Target, the flagellar basal-body rod protein FlgC from Verrucomicrobiota: MRIMSGADATVAALNAERMRLEVISQNIANANVTNTPEGGPYKRKEVVFESVMNEAFKSQDGKNEAPMMVKVGKVETDETPGIKIYDPTHPDAVDDYVTLSNVNIHEEMVDMIMASRAYEANLSAMKYARSMAVQTLRIGRS

Starting design, a 66-residue minibinder: QSEAVEIMRRILDAQRDRYVEEYLARARPDDDDDDDDGDDDGEDQLRYFERLYHELMRRFDRMEDA

Predicted structure:
Amino acid sequence: MRIMSGADATVAALNAERMRLEVISQNIANANVTNTPEGGPYKRKEVVFESVMNEAFKSQDGKNEAPMMVKVGKVETDETPGIKIYDPTHPDAVDDYVTLSNVNIHEEMVDMIMASRAYEANLSAMKYARSMAVQTLRIGRS
Amino acid sequence: QSEAVEIMRRILDAQRDRYVEEYLARARPDDDDDDDDGDDDGEDQLRYFERLYHELMRRFDRMEDA
Repeated sequence: MRIMSGADATVAALNAERMRLEVISQNIANANVTNTPEGGPYKRKEVVFESVMNEAFKSQDGKNEAPMMVKVGKVETDETPGIKIYDPTHPDAVDDYVTLSNVNIHEEMVDMIMASRAYEANLSAMKYARSMAVQTLRIGRS
Repeated sequence: QSEAVEIMRRILDAQRDRYVEEYLARARPDDDDDDDDGDDDGEDQLRYFERLYHELMRRFDRMEDA
């Protein structure tokens, strides 16, 4: 069952990295937004994985590998205040200052590269697991 | 999923356009102070952005070749 468990973990990692890429894309797309429908500038989002107890008793599982620590991805808002700039003619200015988004484009792009790199690595691992499964079926078909 | 890569390309292209516009605005000819401080942060940031941009575009190409 090792190969099947490894493939499941790889699929989960692929989905996590896709979620990260989508959130990072949203941050970059909204990096210049100074007035959102919720009020104020766009605030950076990030994917956070929380370990959630799958059972009522966390020690009940006894296994460290997956069931006890179900990782749940959720999107959290970074509440760090954005930089204020003096721009009295800006339509979103308050007391002649505009508060910018707390998104740093360069940092988001680095994060995107890292997430895409991890995605490629997990895709390669999945292709390897599939190749091993095919070899096992060929050996067993006689 | 190919749609997600296309959205990411469009977002990055829009940001590239903004960086170029800001760089061109700072490089206007009326900036003729011969004490130019030598450290044009705008140009360095544009070059860094372009490096990251090209790396991402290469990776997006590989993701679409799946």

The site on FlgC is formed by two helical stretches. Target residues L21, I28 and A29 on one, and I105, M109, V110, M112 and I113 on the other, make a largely hydrophobic surface, with H106 near one end and the charged R117 and E120 near the other. The binder initially covers it with M8, I11, L12 and Q15 from helix 1 and F49, L52, L56 and R59 from helix 2, among others.

All structures and changes in binding described here are computational predictions, with no confirmation by experiment. Each variant is compared with the baseline, the best design up to that point.

## Variant 1: Q15L and E22K

Together, Q15L and E22K are predicted to diminish binding sharply. In the baseline, binder Q15 hydrogen-bonds to the backbone of target I28 and rests against I28 and I105, while binder E22 makes no lasting contact. The variant cannot be placed reliably on the target. Leucine lacks glutamine's polar amide, which may matter here, but the effects of the two mutations are not separated.

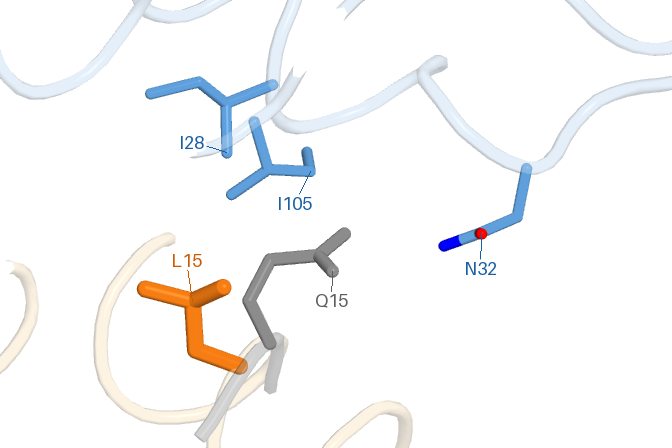
Q15L, overlaid on the earlier design's pose, is shown with the old side chain in gray, the new one in orange and target I28, N32 and I105 in blue. These views use one predicted model apiece and draw its polar contacts as dashes; the text follows the consensus of the predictions, so the two can differ.

## Variant 2: L52Y

With L52Y, the modelled interaction gets much weaker. Binder L52, on helix 2, nestles among target H106, M109, V110 and I113, whereas the tyrosine variant yields no dependable binding geometry. A large ring ending in a hydroxyl probably suits this mostly nonpolar hollow poorly.

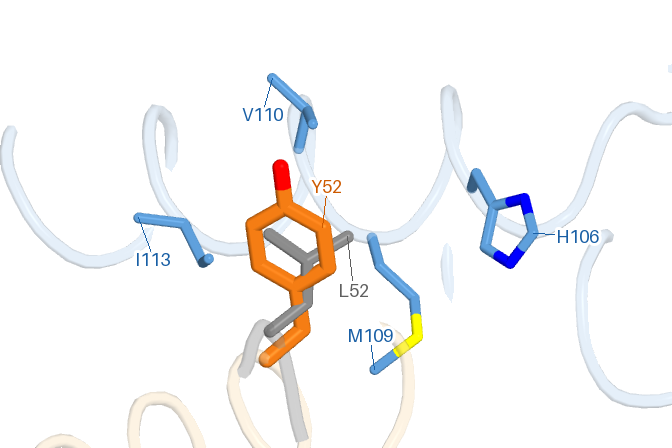
L52Y is shown with target H106, M109, V110 and I113.

## Variant 3: R59I

R59I is predicted to boost binding. Binder R59 forms a salt bridge with target E120 but also lies against S116 and the similarly charged R117. Isoleucine contacts target I113 and S116; elsewhere, binder E55 gains a salt bridge to target R117, binder M63 reaches target E120, and binder F60 draws away from target M112. Relieving repulsion and adding hydrophobic contact likely outweigh the lost salt bridge. R59I is carried forward.

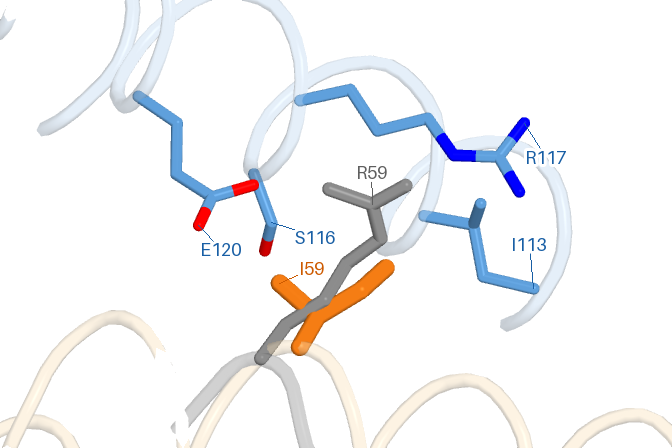
R59I is shown with target I113, S116, R117 and E120.

## Variant 4: L52Y

On the new baseline, L52Y is predicted to bind far worse. Tyrosine touches the same target residues as leucine, but other contacts shift. Binder Q15 moves its hydrogen bond from target I28 to N32, binder L12 gains target M112, and binder I59 and M63 lose target I113 and E120, respectively. The ring seems to be accommodated at the expense of the surrounding fit.

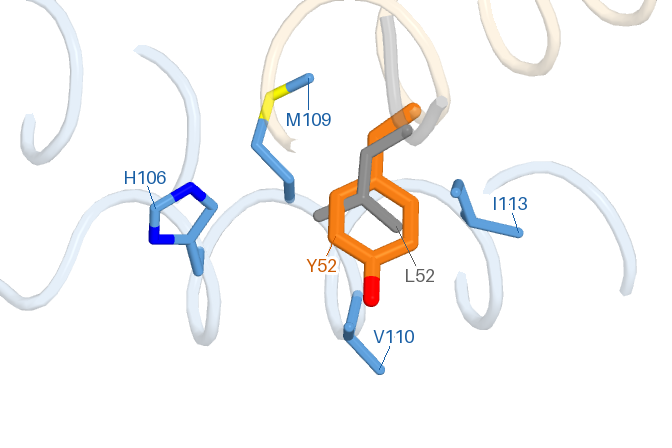
L52Y appears among target H106, M109, V110 and I113.

## Variant 5: Q1I

Q1I greatly reduces predicted binding. The binder's N-terminal glutamine only grazes target Y119, whereas isoleucine settles against it, and binder Y19 adds packing against target H106. These gains do not explain the result.

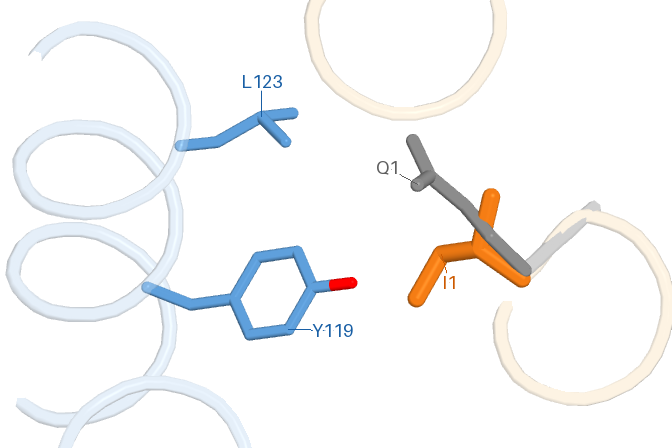
Q1I is shown with target Y119 and L123.

## Variant 6: L52I and E55K

Combining L52I with E55K makes the modelled interaction far weaker, and no trustworthy bound arrangement emerges. In the baseline, binder E55 lies against target I113 and pairs with R117, so lysine would replace attraction with repulsion. Isoleucine, branched closer to the backbone than leucine, may also fit differently between target H106 and I113. Either mutation could be responsible.

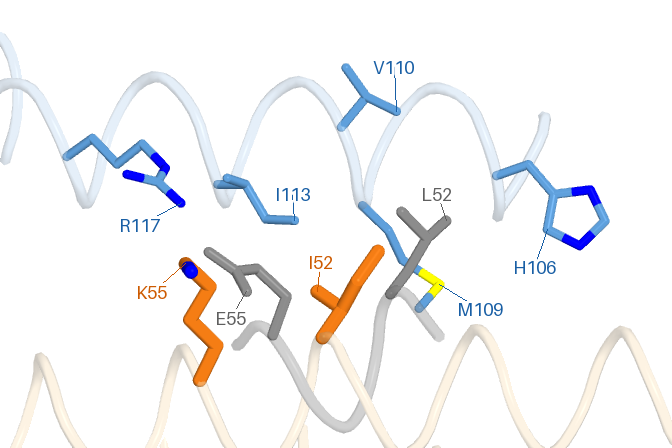
L52I and E55K are shown with target H106, M109, V110, I113 and R117.

## Variant 7: Y19I and F60L

The variant carrying Y19I and F60L is predicted to bind much worse. Binder Y19 hydrogen-bonds to target H106, and binder F60 skims target M112 and S116. With both rings replaced, the binder's position becomes uncertain, so the loss cannot be traced to a particular contact or mutation.

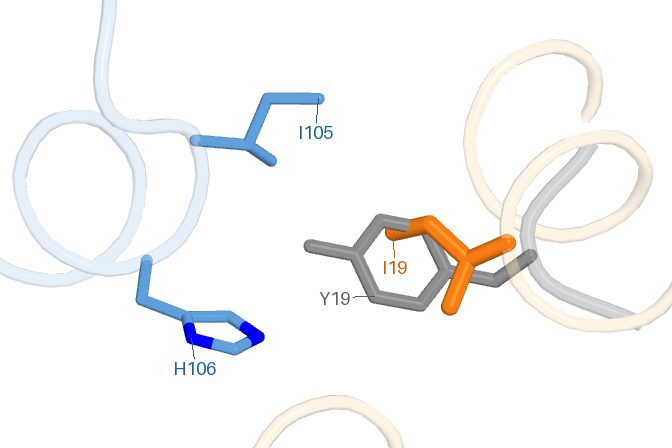
Y19I is shown with target I105 and H106.

## Variant 8: A4L

With A4L, predicted binding is improved. Alanine, near the start of helix 1, has no persistent contact, while leucine reaches target R18 and L21. Binder L12 and I59 also gain target M112 and R117, respectively, although binder Q15 loses both its packing and its hydrogen bond with target I28. Leucine plausibly helps by extending the hydrophobic interface. A4L joins R59I in the baseline.

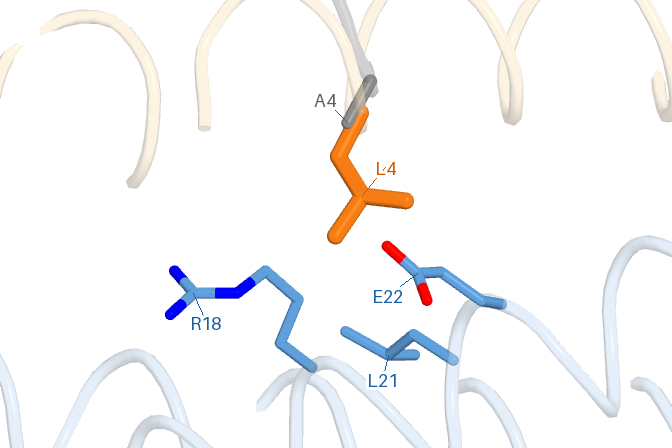
A4L is shown with target R18, L21 and E22.

## Variant 9: M8L and L52W

M8L and L52W together are predicted to diminish binding severely. In the baseline, binder M8 spans target L21 and M112, and binder L52 fills the hollow beside target M109. The variant has no well-defined placement. Crowding by tryptophan would agree with the tyrosine results, though M8L may contribute.

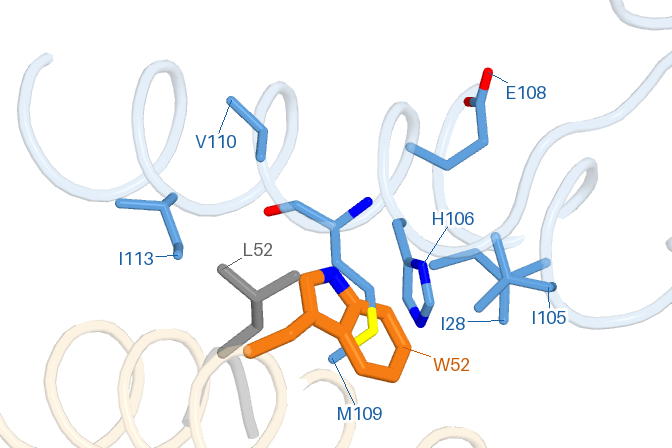
L52W is overlaid on the earlier design's pose, with target residues including H106, M109, V110 and I113.

## Variant 10: I11W

After I11W, the modelled interaction is much weaker. Binder I11 sits against target S25, I28 and A29; tryptophan keeps I28 but turns toward M109 and M112. Binder L4, Q15 and R18 lose their contacts with target R18, I105 and N32, respectively, suggesting that the bulky ring disturbs the seating of helix 1.

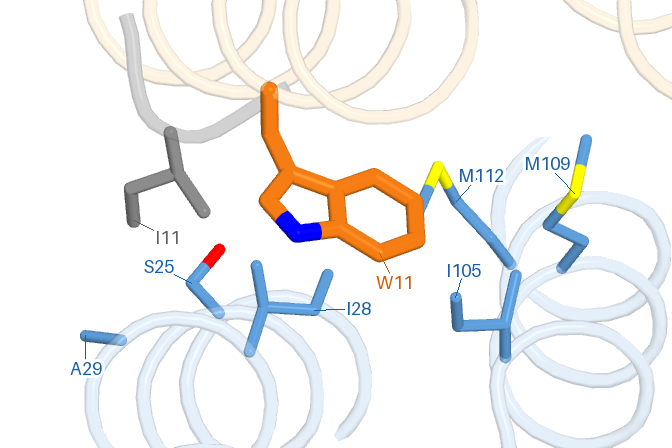
I11W is shown with target S25, I28, A29, I105, M109 and M112.

## Variant 11: Y19W and F49N

Y19W paired with F49N strongly reduces predicted binding. Binder Y19 only brushes target I105 and H106, while tryptophan contacts M109. At binder position 49, packing against target I105 and M109 gives way to a hydrogen bond with H106, which loses its contacts with binder Q45 and L52. Removing phenylalanine from a hydrophobic patch is a plausible cost, but it is not tested alone.

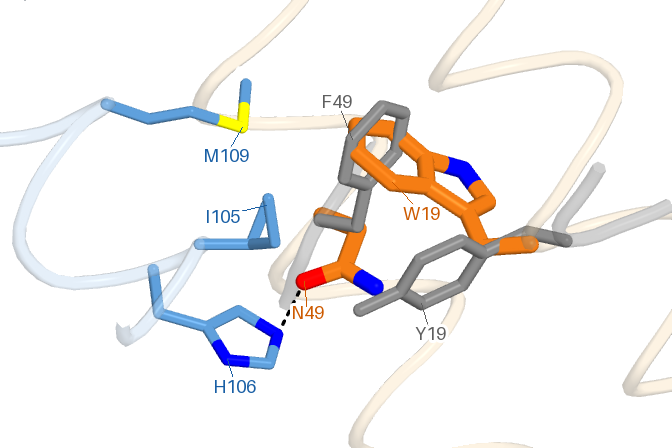
F49N and Y19W are shown with target I105, H106 and M109.

## Variant 12: I7H and Y19E

With I7H and Y19E, the design is predicted to bind better. Binder I7 has no consistent contact, and histidine just reaches target S25. Glutamate at position 19 retains only a light touch on target I105. Binder Q15 regains packing against target I28, while binder Q45 loses a backbone hydrogen bond to target H106. These small shifts neither clearly explain the gain nor single out one mutation. Both are carried forward.

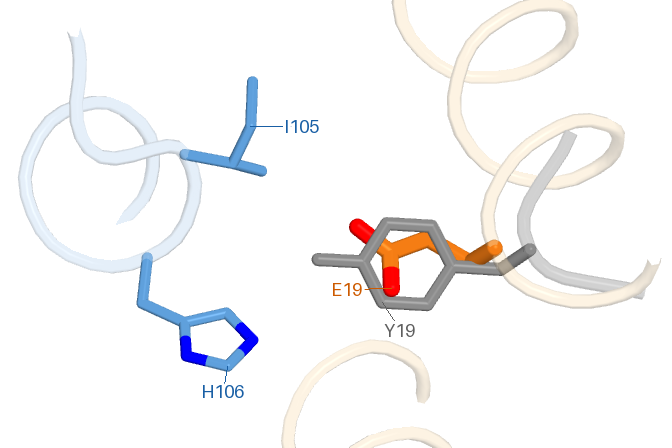
Y19E is shown with target I105 and H106.

## Variant 13: E22K

E22K leaves predicted binding essentially unchanged. Neither side chain engages the target steadily, and the baseline keeps glutamate. This points to Q15L as the likelier cause of the loss in variant 1, although the background differs.

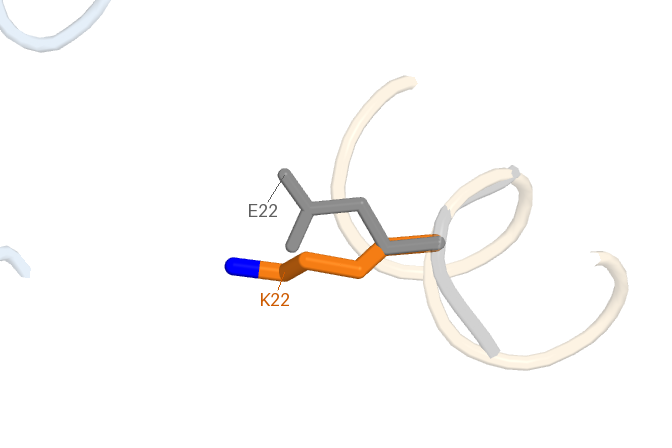
E22K is shown with no target residue near enough to draw.

## Variant 14: I11V

The I11V variant is predicted to bind about as well as the baseline. Valine, one carbon smaller, keeps target I28 and A29 but no longer reaches S25, suggesting that this contact contributes little. Isoleucine is retained.

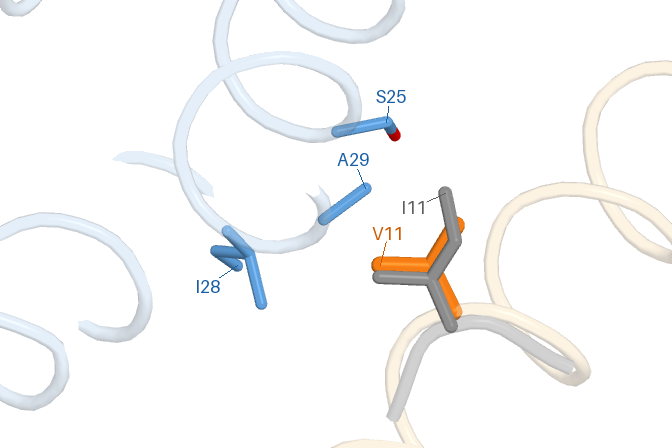
I11V is shown with target S25, I28 and A29.

## Variant 15: L52Y

In this background, L52Y is predicted to diminish binding. Tyrosine keeps leucine's neighbours and adds a hydrogen bond to target H106, but binder Y48 loses contact with that histidine. The penalty is milder than before, yet the new bond apparently does not compensate for a poorer fit.

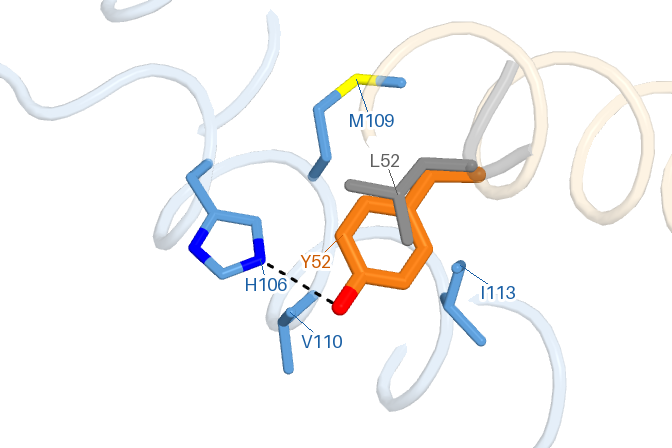
L52Y is drawn beside target H106, M109, V110 and I113.

## Variant 16: L12E

L12E makes the modelled interaction far weaker. Binder L12 lies against target M109 and M112, and with glutamate no reliable complex is obtained. The likely reason is the cost of burying a charge against two nonpolar methionines.

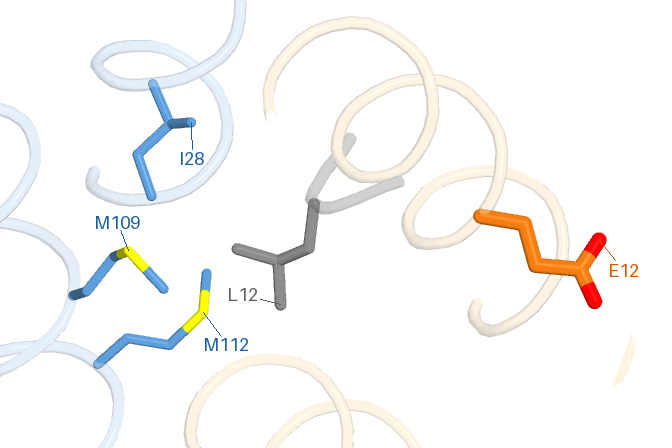
L12E is overlaid on the earlier design's pose, with target I28, M109 and M112.

## The final design and what FlgC favors

The best design overall is variant 12: QSELVEHMRRILDAQRDREVEEYLARARPDDDDDDDDGDDDGEDQLRYFERLYHELMRIFDRMEDA

It carries A4L, I7H, Y19E and R59I, has a confidently modelled interface, and is predicted to bind far better than the starting design.

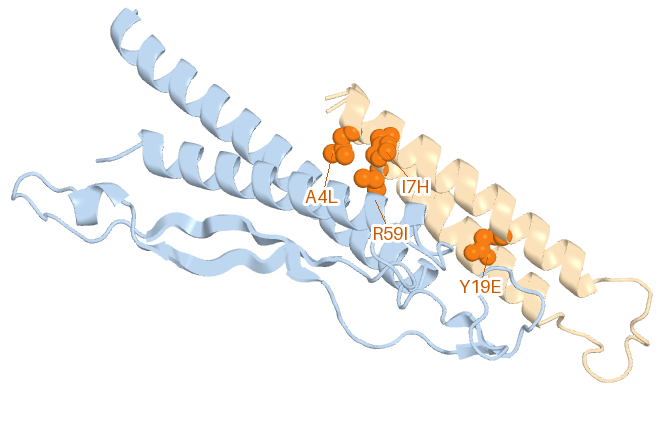
The final complex is shown with the target in pale blue, the binder in pale orange and the side chains that differ from the start as orange spheres.

The predictions favor a hydrophobic face in which binder M8, I11, L12, F49, L52 and L56 cover the target surface around L21, I28, I105, M109, M112 and I113. Leucine is preferred at positions 12 and 52, and a compact isoleucine or valine at 11. Glutamine appears worth keeping at 15, although its initial hydrogen bond is dispensable. Leucine at 4 and isoleucine at 59 extend the nonpolar face, while binder E55 and R62 supply opposite charges for target R117 and E120. Histidine at 7 and glutamate at 19 are supported only as a pair.

The predictions disfavor large aromatic rings at binder positions 11 and 52, a negative charge at 12, isoleucine at 1 and, probably, positive charge beside target R117. An added contact or hydrogen bond does not by itself improve predicted binding; the favored side chains match the shape and charge of the surface they meet.